# Mutating a minibinder against a Photobacterium DUF2884 protein

A proline set in a helical stretch, with leucines close by, marked the binding site on this target, a DUF2884 family protein from Photobacterium. The binder was an 89-residue miniprotein that faced it with its first two helices. All structures and outcomes here were computed, so statements about binding are predictions from modelled interfaces, not measurements.

Target sequence: MGLKTIMSTIGCGGLMVLFSSSLIAGECDPQWHNSVSISDDTLTLSQSKQTFVVKDDGQLYFDIHKVKLDPDQTQLLVQYYQTIGNDLPYLLSHGQHVNAKVCQFVNLRIQQERQIRQQIPALKNWQSVNLL

Starting binder: SDEARKEWIANALEAGVRLHRLARQGSEEARRNIEILRRLVLKRAKARAGTPLSPYFAQALYSLRNGRAPPPGALSGRYTVEENEAIAN

Predicted starting complex, target first:
Amino acid sequence: MGLKTIMSTIGCGGLMVLFSSSLIAGECDPQWHNSVSISDDTLTLSQSKQTFVVKDDGQLYFDIHKVKLDPDQTQLLVQYYQTIGNDLPYLLSHGQHVNAKVCQFVNLRIQQERQIRQQIPALKNWQSVNLL
Amino acid sequence: SDEARKEWIANALEAGVRLHRLARQGSEEARRNIEILRRLVLKRAKARAGTPLSPYFAQALYSLRNGRAPPPGALSGRYTVEENEAIAN
């Protein structure tokens, strides 16, 4: 067992340790449940044959009926609209190759969707993504 | 910030390249996603028409239409609402 053998083992071990640390720290396992799309200043939230529409000003519609919201609920939907508009270019093009940036976007969605479920009765079951 | 906006636009340009490759391979989801992003980028480009961000939006619109970055030096101007619409369509 010479110095040459130890150096080769250390080199391989160092590389494995670095990659293992990166992979563990930067990975999550998103599970996509319901569709979210954005078009013409609106989000469309589709769940189980029901469709909700969120306007860029936070107004919520179920089919053609406006859902009454208080100001705090409206603000949550404005923030959600902005979050989706900001994450879509990356998630639509990189969503199958999960990395730290995908996981950051997914975690933000999950956080806001939890708040939406807790505060907006019409959306009490809304969830587009979950982490295992 | 303008840095965050440029990063968003760069992501949209890259999405145009990646999604068009998937669409050419037969992905209907990629085709729908191209259309979604084209409309979103166009809306934001119109909101920033004539500003220093205009060339970045124009280049992203080109990518979403054509599936590749424009040639170096192309679409480097500041475009009107109408010009952005023409670039996207």
């Amino acid at each position: 067992m010479g110095l040459k053998t130890i150096m080769s083992t250390i080199g391989c071990g160092g590389l494995m340790v670095l990659f293992s640390s990166s992979l563990i720290a930067g990975e999550c396992d998103p599970q996509w449940h319901n569709s979210v799309s954005i078009s013409d200043d609106t989000l469309t939230l589709s769940q189980s044959k029901q469709t909700f529409v969120v306007k860029d000003d936070g107004q919520l519609y179920f089919d053609i009926h406006k859902v009454k919201l208080d100001p705090d609920q409206t603000q949550l939907l404005v923030q959600y609209y902005q979050t989706i508009g900001n994450d879509l270019p990356y998630l639509l093009s990189h969503g199958q190759h999960v990395n730290a940036k995908v996981c950051q976007f997914v975690n933000l969605r999950i956080q806001q969707e939890r708040q939406i479920r807790q505060q907006i009765p019409a959306l009490k079951n809304w969830q587009s993504v979950n982490l295992l | 910030s303008d840095e965050a906006r440029k990063e968003w636009i760069a992501n949209a340009l890259e999405a145009g390249v990646r999604l068009h490759r998937l669409a050419r391979q037969g992905s209907e989801e990629a085709r729908r996603n191209i259309e979604i992003l084209r409309r979103l980028v166009l809306k934001r480009a119109k909101a920033r028409a004539g500003t220093p961000l205009s060339p970045y939006f124009a280049q992203a619109l080109y990518s979403l239409r054509n599936g590749r970055a424009p040639p170096p030096g192309a679409l480097s101007g500041r475009y009107t609402v109408e010009e952005n619409e023409a670039i996207a369509n």

Each step mutated the best design so far and was compared with it. All mutations were in the binder.

1. E7D shortened a helix 1 glutamate that formed a salt bridge with the target's Lys101, and I36F enlarged a helix 2 residue that grazed the target's Ser37, Ile38 and Leu88. The pair was predicted to impair binding and was dropped. Phe36 settled against Ile38 and Leu88, but Asp7 held no steady contact. Aspartate was probably too short to reach the lysine, though either mutation could have caused the decline.

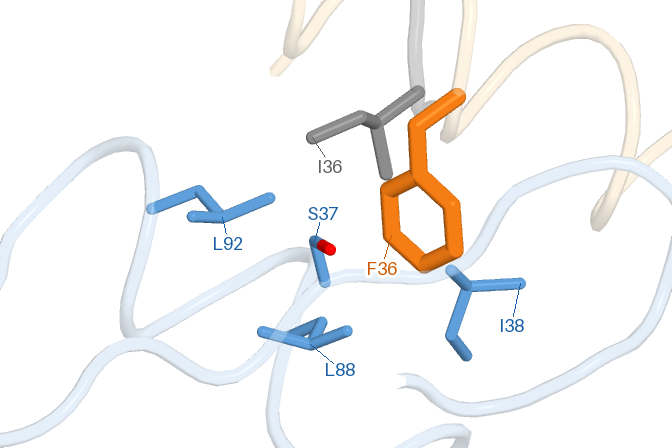
I36F near the target's Ser37, Ile38, Leu88 and Leu92, with the old side chain gray, the new one orange and target residues blue. Dashes in these pictures mark polar contacts in a single prediction; a bond that most other predictions lack is treated as absent in the text.

2. W8Y and A15I both fell in helix 1. Trp8 had hydrogen-bonded to the backbone of the target's Gly85 and rested on Asn86 and Pro89, while Ala15 only brushed Pro89 and Ser93. The variant underperformed badly in silico and was discarded. It had no reliable docked position. Tyrosine may have failed to reproduce the indole's broad face and hydrogen bond, or isoleucine may have crowded the target helix.

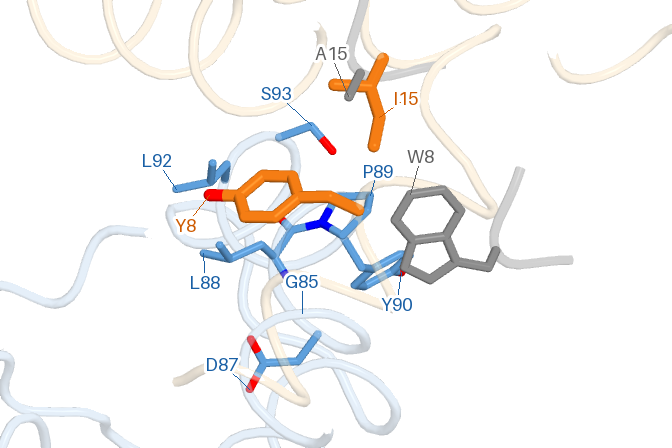
An overlay of W8Y and A15I near the target's Gly85, Pro89 and Ser93.

3. L37H replaced a helix 2 leucine nestled among the target's Leu88, Pro89 and Leu92. The modelled interaction got much weaker, so leucine stayed. The histidine variant could not be placed with confidence, likely because a flat, polar ring suited this hydrocarbon patch poorly.

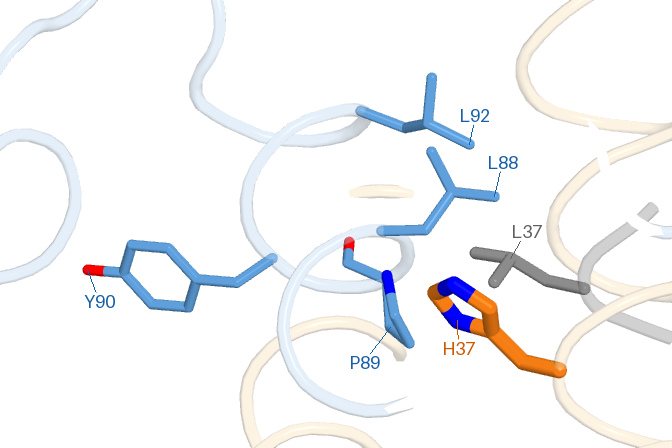
L37H beside the target's Leu88, Pro89 and Leu92.

4. N11L changed a helix 1 asparagine in faint contact with the target's Pro89, Tyr90 and Lys101, and A47E changed a helix 2 alanine with no stable partner. Together they were predicted to improve binding, and both were carried forward. Leu11 lay against Lys101, while Glu47 stayed free. The binder's Ala15 now met Pro89, its Ile36 met Leu92, and its Asn33 hydrogen-bonded to the Leu92 backbone. Closer packing may have outweighed the accompanying loss of Glu7's salt bridge, but neither mutation was tested alone.

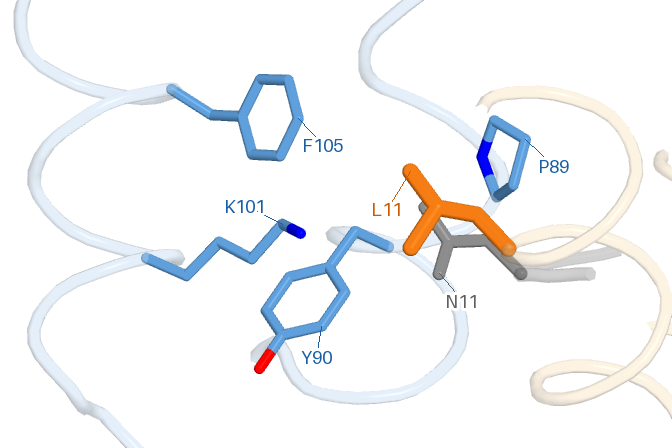
N11L among the target's Pro89, Tyr90, Lys101 and Phe105.

5. P71E put an acidic side chain in a binder loop, where proline had made no lasting contact with the target. This variant outperformed its parent in silico and became the best design so far. Glu71 also stayed clear of the target, so the contacts did not explain the gain.

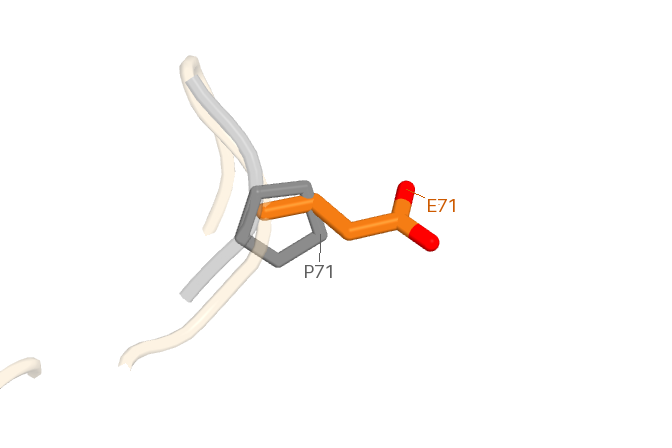
P71E, with no target residue close enough to be drawn.

6. N33V replaced the helix 2 asparagine that both leaned on the target's Leu92 and hydrogen-bonded to its backbone. The mutation was expected to hurt severely and was rejected. No dependable complex emerged. Valine's side chain cannot hydrogen-bond, and its branching near the backbone is unfavorable in helices, so either property may have mattered.

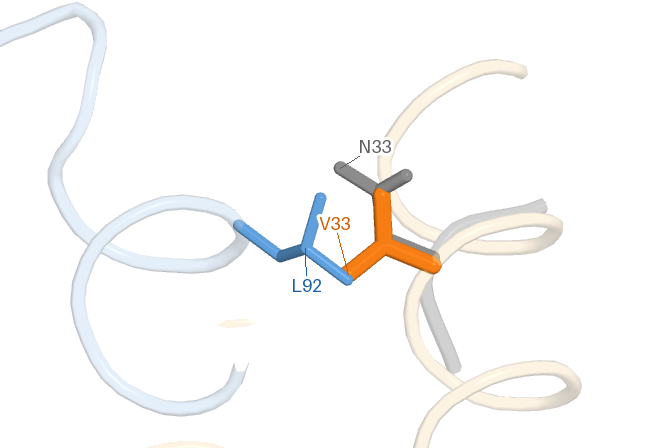
An overlay of N33V next to the target's Leu92.

7. R18S shortened a helix 1 arginine that lay along the target's Ser93 and His94 and hydrogen-bonded to the Ser93 backbone. Predicted binding fell sharply, and arginine was retained. Ser18 only skimmed those residues. It apparently lacked the length to cover this surface while delivering a polar group to the backbone.

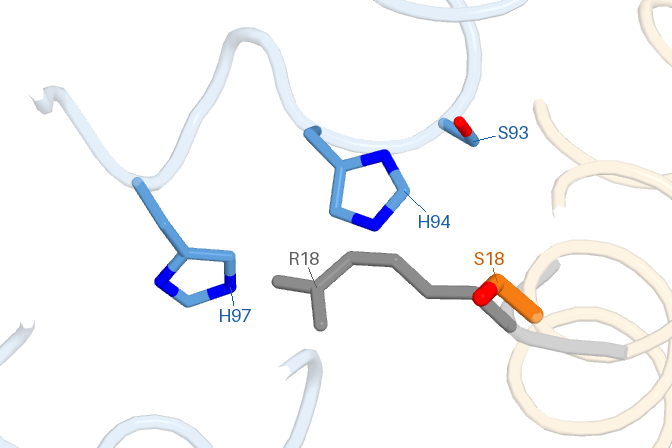
R18S facing the target's Ser93, His94 and His97.

8. Q59R in helix 3 and N84L in helix 4 altered binder residues that had no regular contact with the target. The pair was predicted to impair binding greatly, and neither was kept. The new side chains also stayed off the target, and the binder's Leu11 even gained packing on the target's Tyr90. The contacts left this loss unexplained.

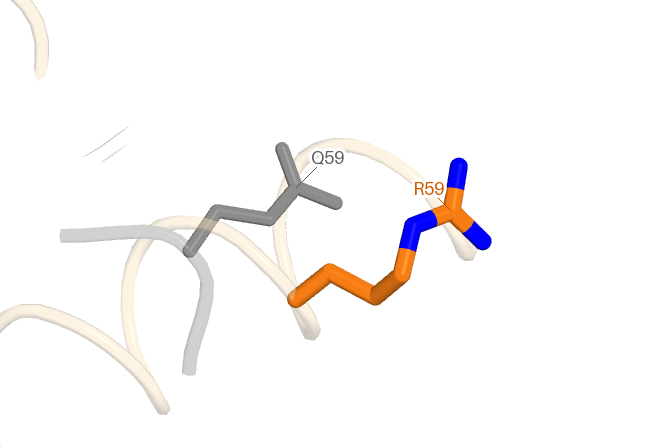
Q59R, with no target residue within drawing range.

9. R18L put leucine in place of the arginine on the target's Ser93 and His94, and E29N neutralized a helix 2 glutamate at the fringe of the target's Gln96. The modelled interaction became far weaker, leaving the best design so far unchanged. The variant's placement was uncertain. Leucine offered neither arginine's reach nor its hydrogen bonding, a plausible cause, although E29N may have contributed.

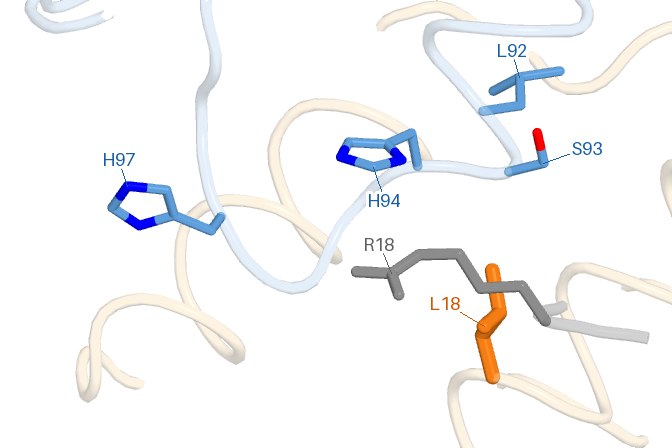
R18L near the target's Leu92, Ser93, His94 and His97.

10. A15N enlarged the helix 1 alanine resting on the target's Pro89, and E47R reversed the charge of a helix 2 residue with no steady partner. The combination was expected to hurt substantially and was set aside. It gave no trustworthy pose. A polar amide may have fitted poorly where a methyl group had met the proline ring, but the charge reversal could not be ruled out.

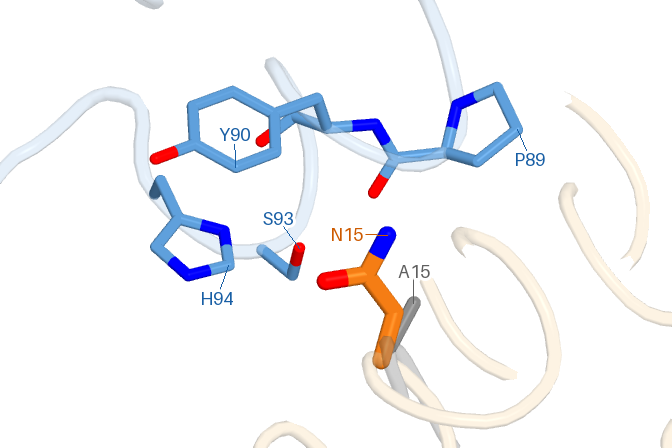
An overlay of A15N near the target's Pro89, Tyr90, Ser93 and His94.

11. R44H changed a helix 2 arginine that by now only lightly touched the target's Gly85 and Asn86. It underperformed in silico and was not adopted. His44 found no stable partner, and the binder's Lys43 stopped packing on the target's Asp40, although Leu11 picked up Tyr90. Arginine's length may have helped steady this edge of the interface.

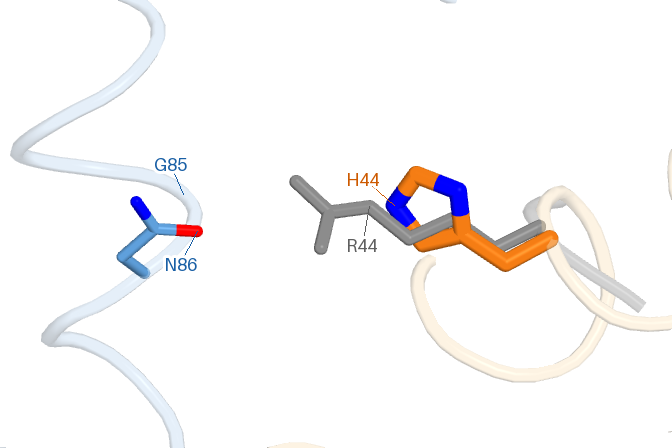
R44H near the target's Gly85 and Asn86.

12. R18H replaced the helix 1 arginine on the target's Ser93 and His94, while L40M replaced a helix 2 leucine on the target's Ile38. Binding was predicted to be much poorer, so both were dropped. His18 preserved the arginine's contacts, including the backbone hydrogen bond, and Met40 reached Leu88 as well as Ile38. Elsewhere, however, the binder's Ala15 left Pro89, Leu37 left Leu88, and Lys43 lost its packing on Asp40. One or both mutations may have shifted the helices at their neighbors' expense.

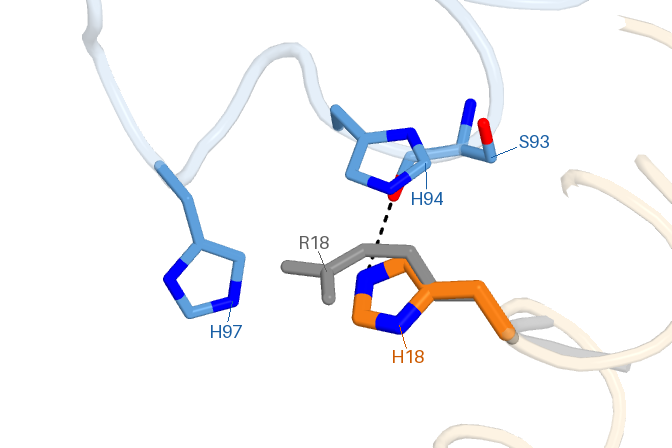
R18H beside the target's Ser93, His94 and His97.

13. W8S and R18T shrank two large helix 1 residues, the tryptophan on the target's Gly85, Asn86 and Pro89 and the arginine on Ser93 and His94. The variant fell far behind in silico and went no further. It could not be docked convincingly, probably because the small hydroxyl side chains left much of the target helix uncovered.

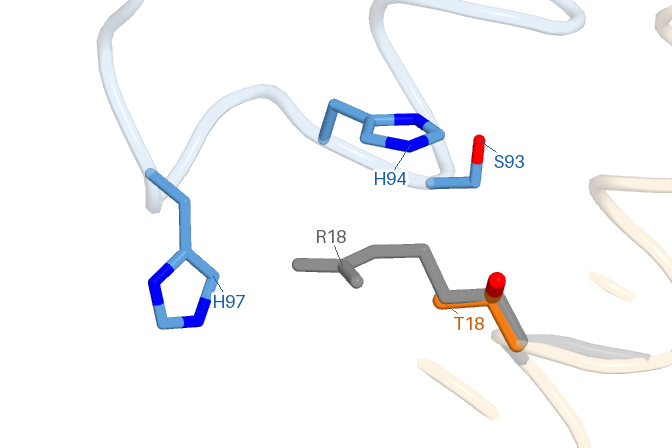
An overlay of R18T near the target's Ser93, His94 and His97.

14. L19Y enlarged a helix 1 leucine touching the target's Ser93. K43L removed the charge of a helix 2 lysine that lay against the target's Asp40 and Asp41 and formed a salt bridge with the latter. The modelled interaction weakened greatly, and the pair was rejected. No well-defined complex was found. Leucine could not pair with the acidic residues, and tyrosine may have been too bulky.

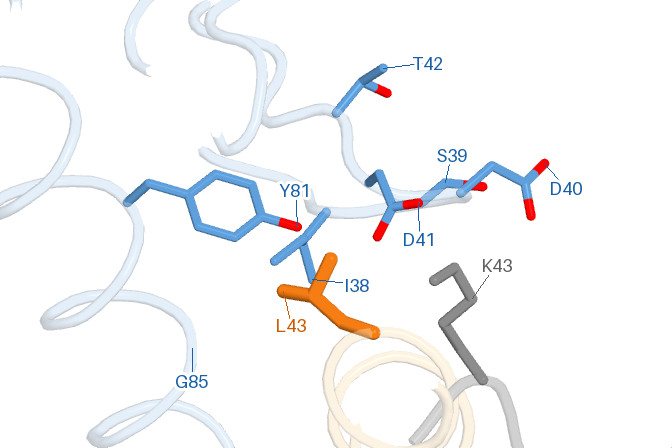
An overlay of K43L near the target's Ile38, Asp40, Asp41 and Tyr81.

15. L19Y, at the leucine on the target's Ser93, was combined with L37F, at the leucine on Leu88, Pro89 and Leu92. These mutations were expected to hurt heavily, and both leucines stayed. The binding mode was again unresolved. Like histidine, phenylalanine may have been the wrong shape for position 37, but Tyr19 was shared with the previous step and could have caused both losses.

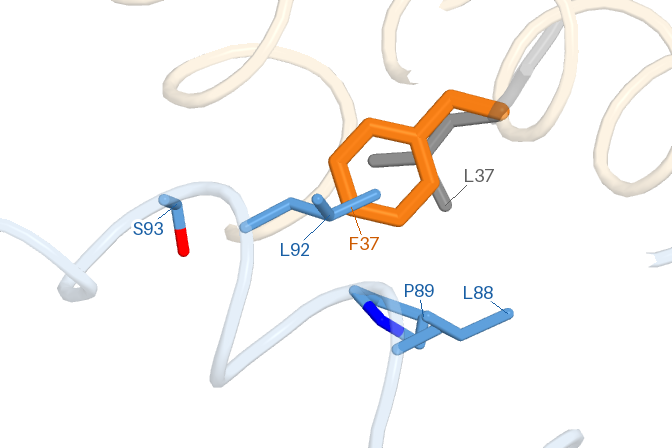
L37F beside the target's Leu88, Pro89, Leu92 and Ser93.

16. L11H changed the helix 1 leucine lying on the target's Lys101, and A69P changed a loop alanine with no steady target contact. The pair was predicted to improve binding and was kept. His11 packed against the target's Pro89 and Tyr90, the binder's Glu7 regained its salt bridge with Lys101, and Pro69 stayed off the target. The binder's Ala15 moved from Pro89 to Leu92 and Ser93, while Arg18 gave up its His94 packing and Ser93 hydrogen bond. Histidine's ring may have suited the neighboring target rings, and proline may have stiffened the loop, but their effects were not separated.

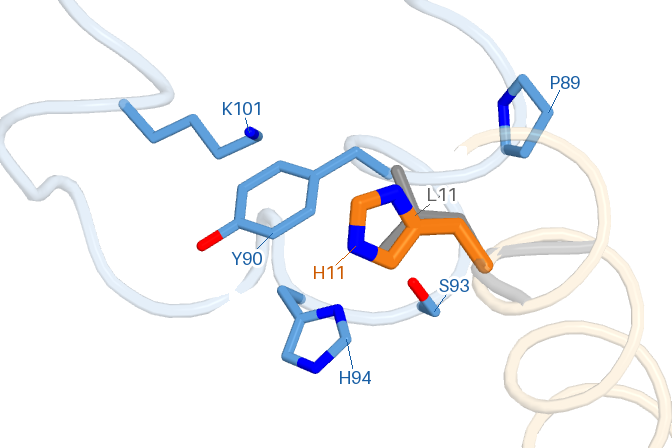
An overlay of L11H among the target's Pro89, Tyr90, Ser93, His94 and Lys101.

The design from step 16 was the best overall, differing from the start by N11H, A47E, A69P and P71E. It was predicted to bind far better than the starting binder, with a confidently modelled interface.

Final binder: SDEARKEWIAHALEAGVRLHRLARQGSEEARRNIEILRRLVLKRAKERAGTPLSPYFAQALYSLRNGRPPEPGALSGRYTVEENEAIAN

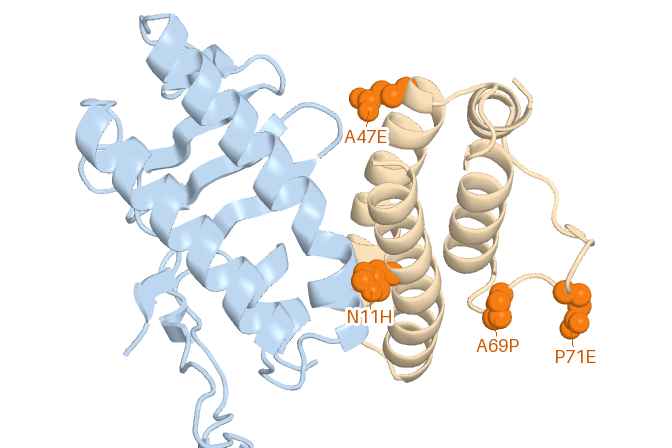
The whole final complex, with the target pale blue, the binder pale orange and the side chains that differ from the start as orange spheres.

The predictions favored a binder that closely covered the target's helical surface from Gly85 to Ser93. Around Pro89, that meant a large ring able to donate a hydrogen bond at binder position 8 (Trp), a compact ring at 11 (His) and a small residue at 12 (Ala). Around Leu92, it meant leucines at 19 and 37 and alanine at 15, with Ile36 nearby on the target's Ile38. Single mutations gave the clearest support to aliphatic Leu37, the amide of Asn33 and the long Arg18 and Arg44. In the final model, these arginines hydrogen-bonded to the target's Leu92 backbone and Asn86, respectively.

At the rim, the final model paired opposite charges: the binder's Glu7 with the target's Lys101, Arg39 with Asp40, and Lys43 with Asp56. The predictions argued against histidine at 37 or 44, valine at 33 and serine at 18. On weaker evidence from paired mutations, they also disfavored other replacements of Arg18, shrinking Trp8, enlarging Ala15 or Leu19, and neutralizing Lys43. Positions away from the target moved the predictions in both directions, so they could not be assumed neutral.